The target is a DUF3617 family protein from Acidovorax, possibly a single domain of it. Its binding site is a largely hydrophobic surface built from strands and helical segments, with polar and charged side chains around it.

Target sequence: MKTYVVLALAVVVHQAAWAQSVPTRKAGLWEVSIRAEGEAEALALKVLQCTDRASDALTLMSIAPGQENCRKPVVERLKTKGYRIRTACVVHEQRVNTVMDLRGDVTSRYEGRLETRYPTMASQTPSPKLFEGRWLGECRAGMRPGDMLLPNGVTVNVVDDRRRAEINQDHKGHKH

The starting design is a 63-residue minibinder: MRKVVIKLAEGTDYDEVEDKVRDFFIKYGLYSSLESLSPFQALFLEQYLRQNGLDVTIEFVDD

Predicted starting complex, target first:
């Protein structure tokens, strides 16, 4: 009688958990409008964002507060062809949790809803924000990825601001 | 990091602006400095102040 010893090799396939990444918008110039839910569309704030593939996670998420100090975002692909992006961040020692529901086409036109909650201030929950993005083509001459043109004509760069914040955190606690 | 500066139109009540800025920060659960606001947070603060009848402009200056 031959006894067969079957070695069951448990192949542990460590597929890195498929953490859905934050969706990446088409590179170029975007008009982003944002308003408080319940406010008239005429009150929407409009900015122009120049973005590229490398910086878009930062520029897309810049409409949410506290994005400089967050845990890794949790992204869900929704059955209705959208994304739900959850961030858990700390702003000035306060926890802030954000849920962004994004739908539409990140190459041409998208829209969504941003909810913000401060767990320690539950009685003062901000109104949700409604946002839209519309692709306008290439970035204007002289714009860099991360540039945002604000309604008052001022340009800020969120990539530079993030980099500056990282440098300042490295020097924190040193006063003379 | 860029500072956020509130520019007041002539005749704007400075004390009322301070009160409404504090209201904005309390309402959103923040103990923030103006210098630490993101661009979108600064734009919403400007809108909040203007909705309360205060003629202000938010500016960003290099620190």
């Amino acid at each position: 009688m031959k006894t067969y010893v079957v070695l069951a090799l448990a192949v542990v396939v460590h597929q890195a958990a498929w953490a859905q990444s934050v969706p990446t918008r088409k590179a170029g110039l975007w008009e982003v409008s944002i308003r408080a839910e319940g406010e008239a569309e005429a009150l929407a704030l409009k900015v122009l964002q120049c973005t590229d593939r490398a910086s878009d996670a930062l520029t897309l998420m810049s409409i949410a507060p506290g994005q400089e100090n967050c845990r890794k975002p949790v992204v869900e692909r929704l059955k209705t062809k959208g994304y739900r992006i959850r961030t858990a961040c700390v702003v000035h020692e306060q926890r802030v949790n954000t849920v962004m529901d994004l739908r539409g086409d990140v190459t041409s036109r998208y829209e969504g809803r941003l909810e913000t909650r401060y767990p320690t201030m539950a009685s003062q929950t901000p109104s949700p924000k409604l946002f839209e993005g519309r692709w306008l083509g290439e970035c204007r001459a002289g714009m860099r990825p991360g540039d945002m043109l604000l309604p008052n004509g001022v340009t800020v760069n969120v990539v530079d601001d993030r980099r500056r914040a990282e440098i300042n955190q490295d020097h924190k606690g040193h006063k003379h | 990091m860029r500072k956020v500066v509130i520019k007041l139109a002539e005749g704007t009540d400075y004390d009322e602006v301070e009160d409404k800025v504090r209201d904005f920060f309390i309402k959103y659960g923040l103990y923030s400095s103006l210098e630490s606001l993101s661009p979108f947070q600064a734009l919403f603060l400007e809108q909040y102040l203007r909705q309360n009848g205060l003629d202000v402009t938010i500016e960003f200056v290099d620190d």

The binder lays its second helix across the site, placing Phe40 against target Ile34, Val47, Ser62, Ile63 and Met148. The preceding loop and two strands add further contacts. All structures and binding outcomes here are computational estimates, and none has been measured. Each mutant is made from, and compared with, the best design so far, called the template.

The first mutation, I58V, shortens a residue in the binder's second strand whose backbone hydrogen-bonds to target Asn152. The mutant ranks lower and cannot be placed reliably on the target. Valine has the same backbone groups, so that bond does not explain the result; the missing carbon may matter to the binder's own packing.

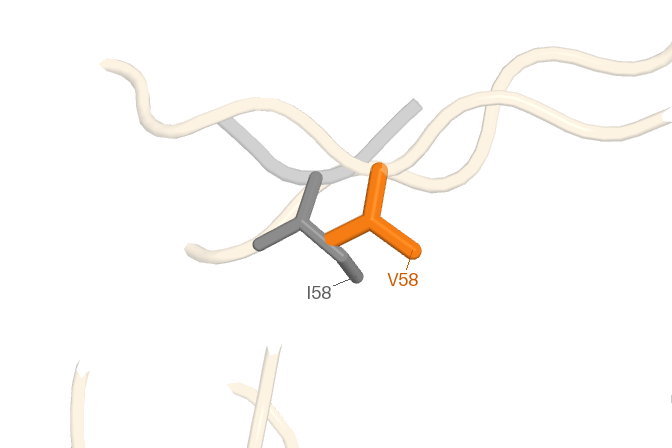
Close-up of I58V, with the old side chain gray and the new one orange; target residues, blue in these views, are too distant to appear here. In every panel, a dashed line is a polar contact in that particular model; the text follows the consensus of the predictions, so the two can differ.

L30Y+L43W puts aromatic rings in place of two binder leucines: Leu30 in the loop, which rests on target Tyr118, and Leu43 in the second helix, which meets target Leu150 and Pro151. Computed binding goes down, and no dependable arrangement of the complex emerges. Either ring could be too bulky, but their effects cannot be separated.

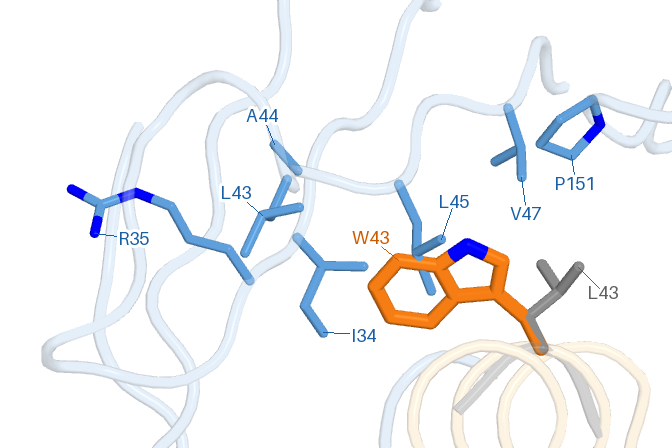
L43W, overlaid on the template's pose, with target Leu45, Val47 and Pro151.

Next comes M1Q+K27Y+Y28M. Binder Met1 only grazes target Arg164 and Asn168; in the first helix, Lys27 brushes target Gln124 and Tyr28 lies against target Pro126. The combination is predicted to be harmful, leaving the binder's position uncertain. Lost ring-to-proline packing is one possible cause, though either of the other mutations could be responsible.

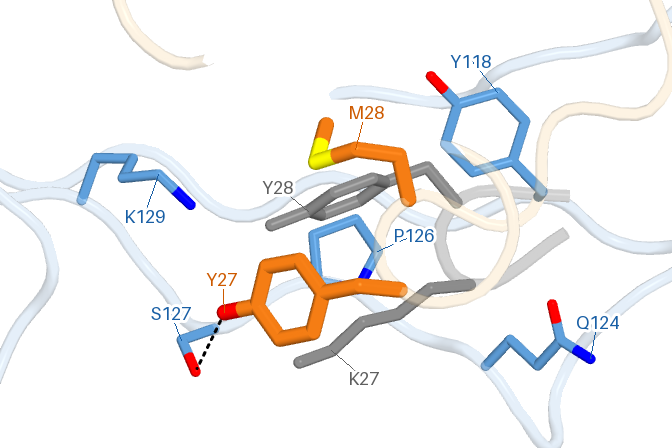
K27Y+Y28M near target Gln124, Pro126 and Lys129.

In I26V+L43Y, binder Ile26 starts with only a faint contact to target Gln124, while Leu43 sits against target Leu150 and Pro151. This mutant underperforms in silico, with no trustworthy bound structure. Both mutants with a large aromatic at binder position 43 have now fallen behind, suggesting limited room there, although neither tests that change alone.

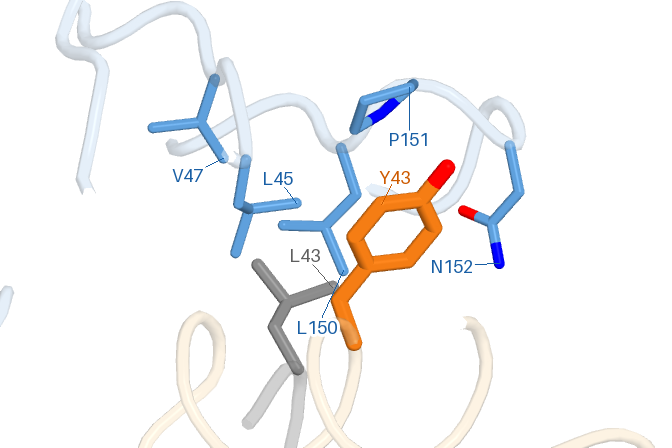
L43Y among target Leu45, Leu150, Pro151 and Asn152.

P39G removes the ring of binder Pro39, which lies at the start of the second helix against target Met148 and Val156. The mutation is predicted to be damaging, and the docking becomes unclear. Glycine offers no side chain for packing and loosens a backbone that proline restrains, and either effect could contribute.

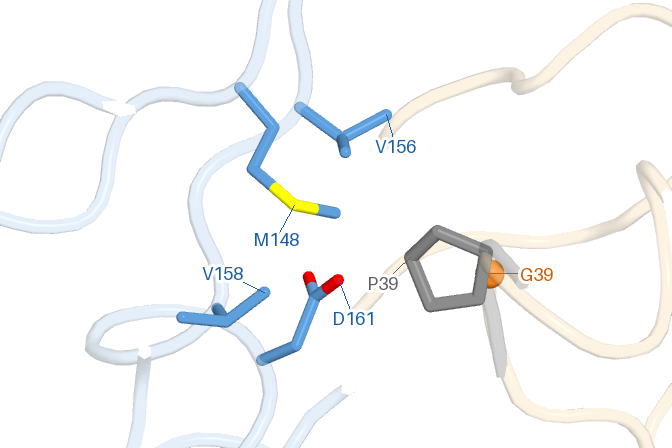
P39G, superimposed on the template's pose, beside target Met148 and Val156.

S36T adds a methyl group to binder Ser36, a loop residue touching target His92. The mutant ranks higher and becomes the template. Thr36 still touches that histidine, while binder Gln47 loses its packing against target Leu45. The contacts offer no clear explanation; perhaps the branched side chain steadies the loop.

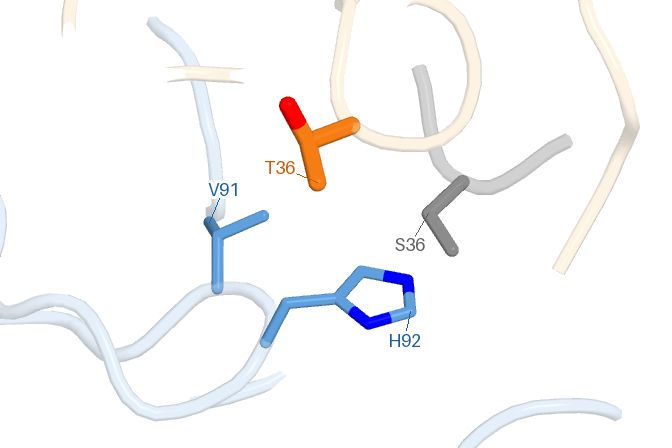
S36T next to target Val91 and His92.

Y31H+F40Y+L43I changes the loop and the second helix together. Binder Tyr31 contacts target Gln94 and Met121, Phe40 occupies the pocket around target Ile34 and Ile63, and Leu43 meets target Leu150 and Pro151. Computed binding goes down sharply. With no reliable model of the complex, the loss cannot be traced to any single mutation.

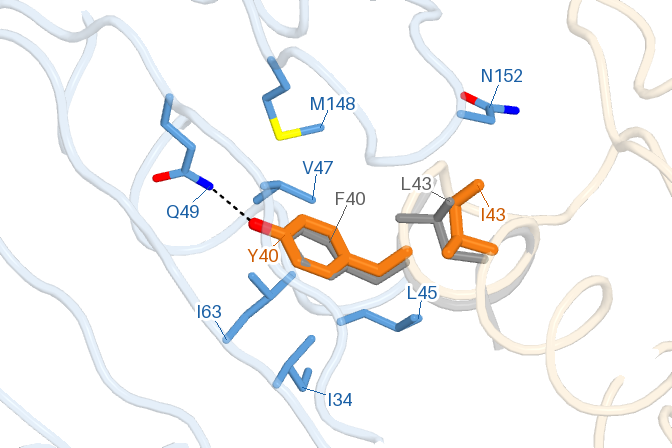
F40Y+L43I with target Ile34, Leu45, Val47, Gln49 and Met148.

Y28E+Q47R introduces two charges. In this template, binder Tyr28 merely skims target Pro126, Ser127 and Lys129, and Gln47 hydrogen-bonds to the backbone of target Leu43. The pair is predicted to be advantageous, and both are carried forward. Glu28 forms a salt bridge with target Lys129, while Arg47 keeps the backbone bond and adds a salt bridge to target Glu39. Matching the target's charges probably helps, though the share of each mutation is unknown.

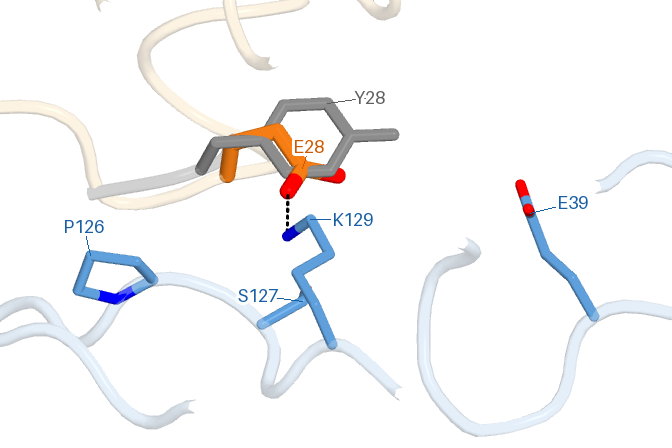
Y28E with target Pro126, Ser127 and Lys129.

F44I replaces a ring on the binder's second helix that covers target Ile34, Arg35, Leu45 and Lys129. The mutant ranks lower. Ile44 makes only glancing contact with target Leu45 and Lys129, and binder Arg47 loses its salt bridge. Binder Leu43 and Arg47 pick up some packing, but apparently too little to replace the reach and broad face of phenylalanine.

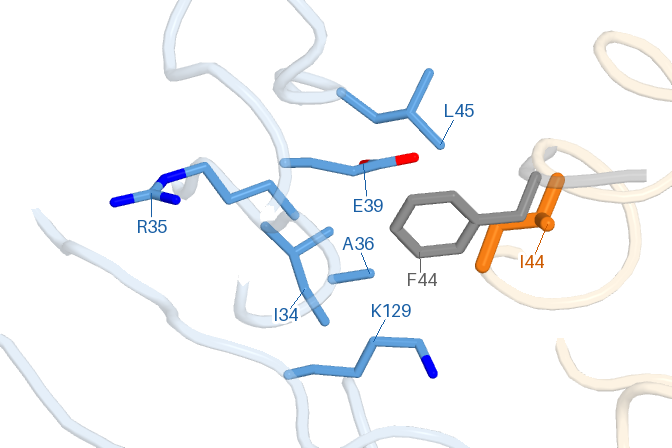
F44I facing target Ile34, Arg35, Leu45 and Lys129.

F40Y alone adds a hydroxyl to the binder ring enclosed by target Ile34, Val47, Ser62, Ile63 and Met148. It is predicted to be harmless, ranking about level, and the template stays. Tyr40 retains those contacts and hydrogen-bonds to target Gln49. The new bond may just repay the cost of taking the hydroxyl out of water.

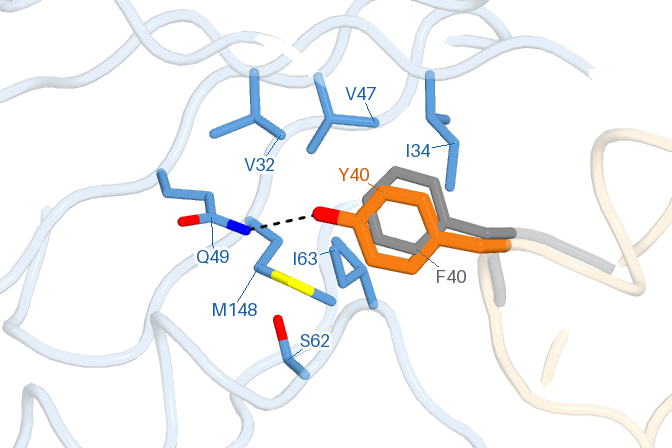
F40Y amid target Ile34, Val47, Gln49, Ile63 and Met148.

Y31Q alters binder Tyr31, which hydrogen-bonds to target Gln94 and leans on both it and target Met121. Computed binding hardly moves, so the mutation is not kept. Gln31 preserves the packing and hydrogen-bonds to target Thr120 instead, suggesting that this template does not need a ring here.

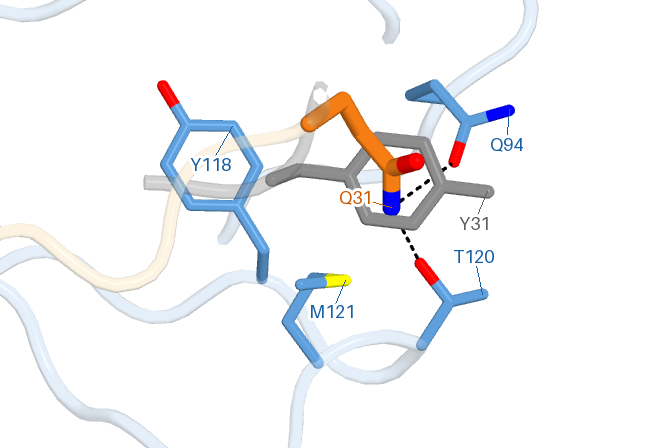
Y31Q beside target Gln94, Thr120 and Met121.

F40N puts a small amide where binder Phe40 spans the pocket from target Ile34 to Met148. The mutant underperforms badly in silico. Asn40 still touches target Ile34 and Ile63 and hydrogen-bonds to the latter's backbone, but no longer reaches target Val47, Ser62 or Met148. Binder Leu30 and Gln41 also lose their interactions with target Tyr118. A hydrogen bond seems a poor trade for a filled hydrophobic pocket.

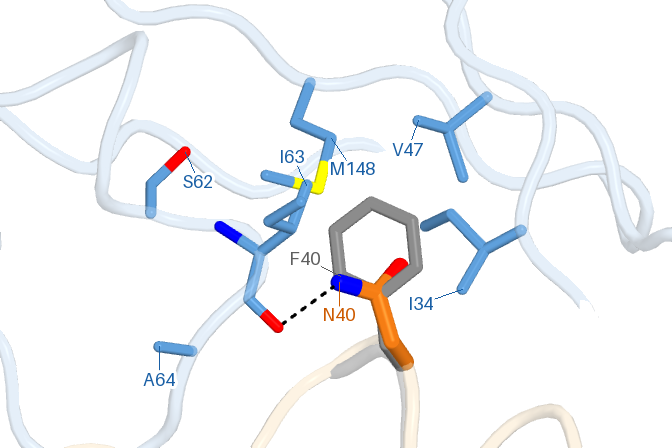
F40N with target Ile34, Val47, Ser62, Ile63 and Met148.

L30F+E46S+R47T affects binder Leu30, on target Tyr118; Glu46, just within reach of target Asn152; and Arg47, which engages target Glu39 and the backbone of target Leu43. Together they are predicted to be harmful. Phe30 stays on the tyrosine, Ser46 has no lasting contact, and Thr47 trades both polar interactions for packing against target Leu45. Binder Glu35 also leaves target His92. Losing the arginine's bonds is a plausible cause, but it is not isolated.

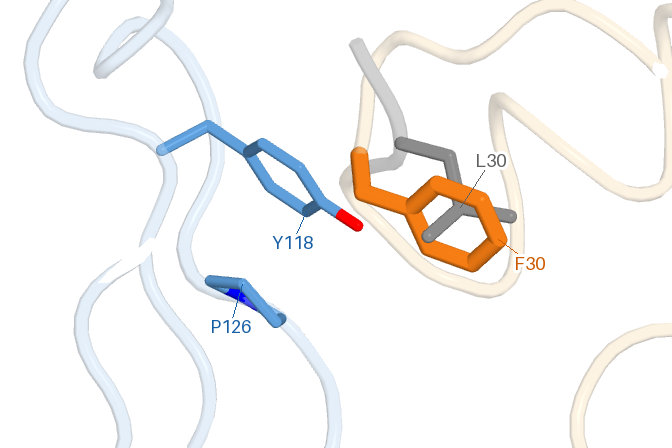
L30F near target Tyr118 and Pro126.

Y31I+R47Q+F60L spans the interface. Binder Tyr31 contacts target Gln94 and Met121, Arg47 pairs with target Glu39, and Phe60 in the second strand covers target Leu150, Val154 and Val156. The set is predicted to be tolerated, with no real gain, and the template is unchanged. Ile31 keeps only its packing with target Gln94, Gln47 keeps only the backbone hydrogen bond, and Leu60 scarcely reaches its partners. The lost contacts may be dispensable, or offset by new packing between binder Leu43 and target Leu45.

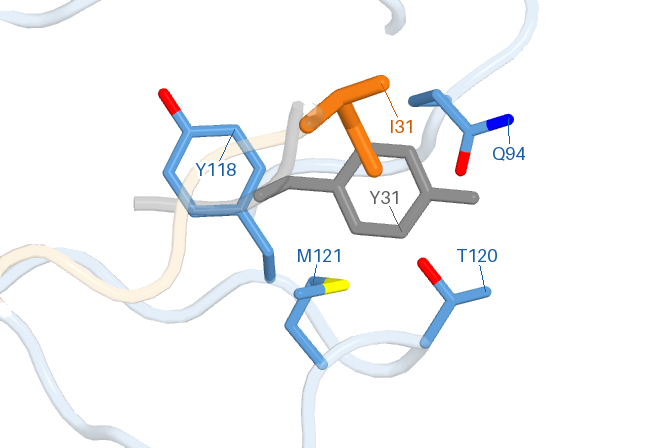
Y31I alongside target Gln94, Tyr118 and Met121.

Y31H+F40Y again changes binder Tyr31, next to target Gln94 and Met121, and the pocket residue Phe40. The mutant ranks about the same and is not adopted. His31 touches target Gln94, and Tyr40 again bonds to target Gln49. The earlier steep drop with Y31H+F40Y+L43I may therefore reflect the addition of L43I in that combination, or the older template, which lacked Glu28 and Arg47.

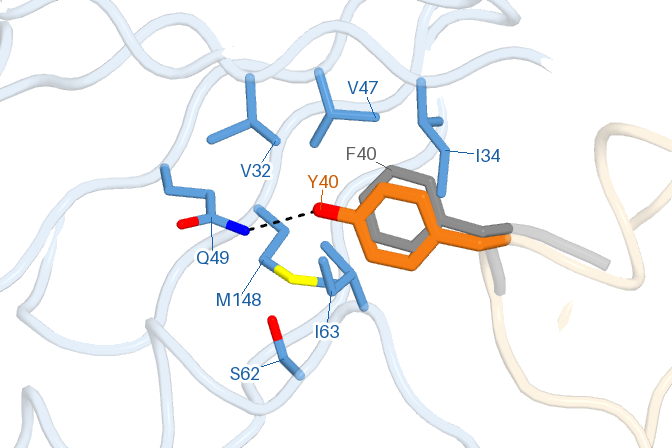
F40Y surrounded by target Val32, Ile34, Val47, Gln49 and Ile63.

R2S+E28P replaces binder Arg2, a first-strand residue that lies on target Val156 and pairs with target Asp161, and binder Glu28, the partner of target Lys129. Computed binding goes down steeply, and the binder finds no well-defined placement. Neither replacement can form a salt bridge, and proline may also distort the first helix, so charge and fold are both possible causes.

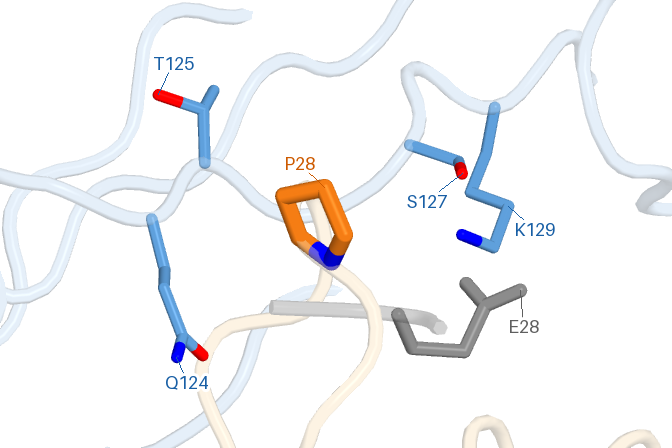
E28P, laid over the template's pose, near target Gln124, Ser127 and Lys129.

L30I+F40Y+L43I changes binder Leu30 on target Tyr118, Phe40 in the pocket, and Leu43 on target Leu150 and Pro151. This mutant outperforms the template in silico by a wide margin and replaces it. Ile30 holds the same contact, Tyr40 adds target Val32 and the bond to target Gln49, and Ile43 extends its packing to target Leu45. Binder Tyr31 and Glu46 settle against target Thr120 and Asn152, respectively, while binder Met1 and Glu35 release target His92. Since F40Y alone changes little and F40Y+L43I also occurs in a much poorer mutant, the gain probably depends on how the side chains fit together in this setting.

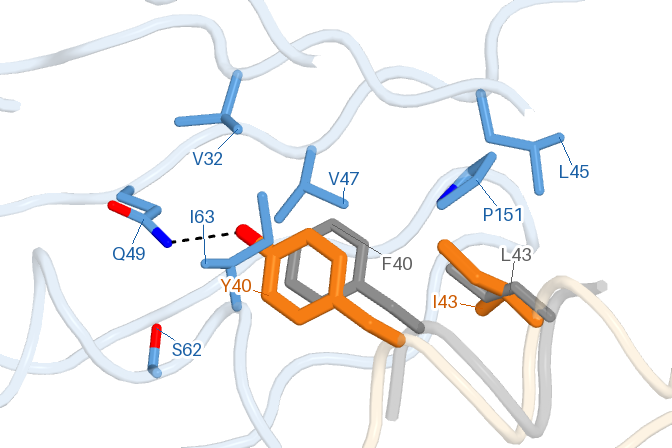
F40Y+L43I with target Val32, Leu45, Gln49, Ile63 and Pro151.

In Y31L+E46R+D63E, binder Tyr31 starts against target Gln94, Tyr118, Thr120 and Met121, Glu46 hydrogen-bonds to target Asn152, and Asp63 has no stable partner on the target. The mutant ranks far lower. Leu31 retains only target Gln94 and Met121, and Arg46 touches target Asn152 without the hydrogen bond, while binder Ile43 gains contact with that asparagine. Other replacements of Tyr31 look tolerable in the previous template, so E46R may be the cause, or the tyrosine may matter more now that it packs more widely.

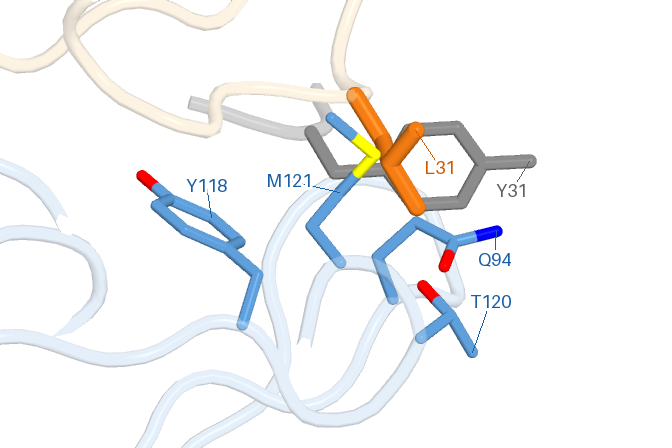
Y31L among target Gln94, Tyr118, Thr120 and Met121.

The best design overall carries Y28E+L30I+S36T+F40Y+L43I+Q47R. It ranks far higher than the start, and its interface is predicted with confidence.

Final sequence: MRKVVIKLAEGTDYDEVEDKVRDFFIKEGIYSSLETLSPYQAIFLERYLRQNGLDVTIEFVDD

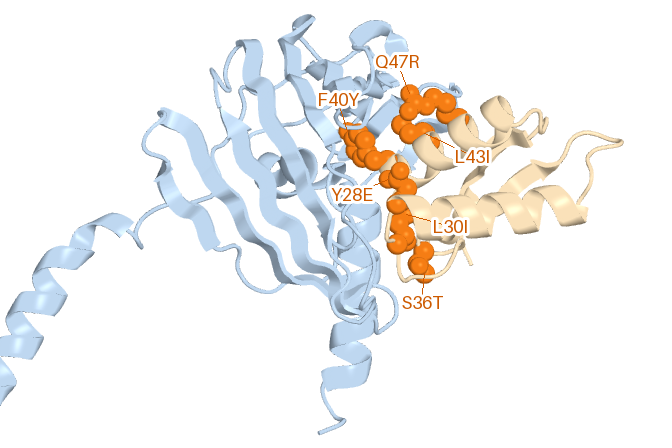
The final complex, with the target pale blue, the binder pale orange and the side chains that differ from the start as orange spheres.

The predictions favor a binder whose second helix fits the target's hydrophobic surface closely. That means an aromatic ring at binder position 40, where tyrosine can also reach target Gln49, with Pro39 against target Met148 and Val156 and Phe44 over target Ile34 and Leu45. Medium-sized aliphatic residues suit binder positions 30 and 43, best as two isoleucines together with Tyr40, and threonine is preferred to serine at 36.

Around this core, the favored design matches polar partners: binder Arg2 with target Asp161, Glu28 with target Lys129, Glu46 with target Asn152, and Arg47 with target Glu39, although none of these pairs is tested alone. Binder positions 31, 47 and 60 accept substitutes in some combinations. The predictions argue against shrinking the rings at 40 and 44 or putting glycine at 39. Less directly, they also disfavor bulky aromatics at 43, proline at 28 and reversing the charge at 46.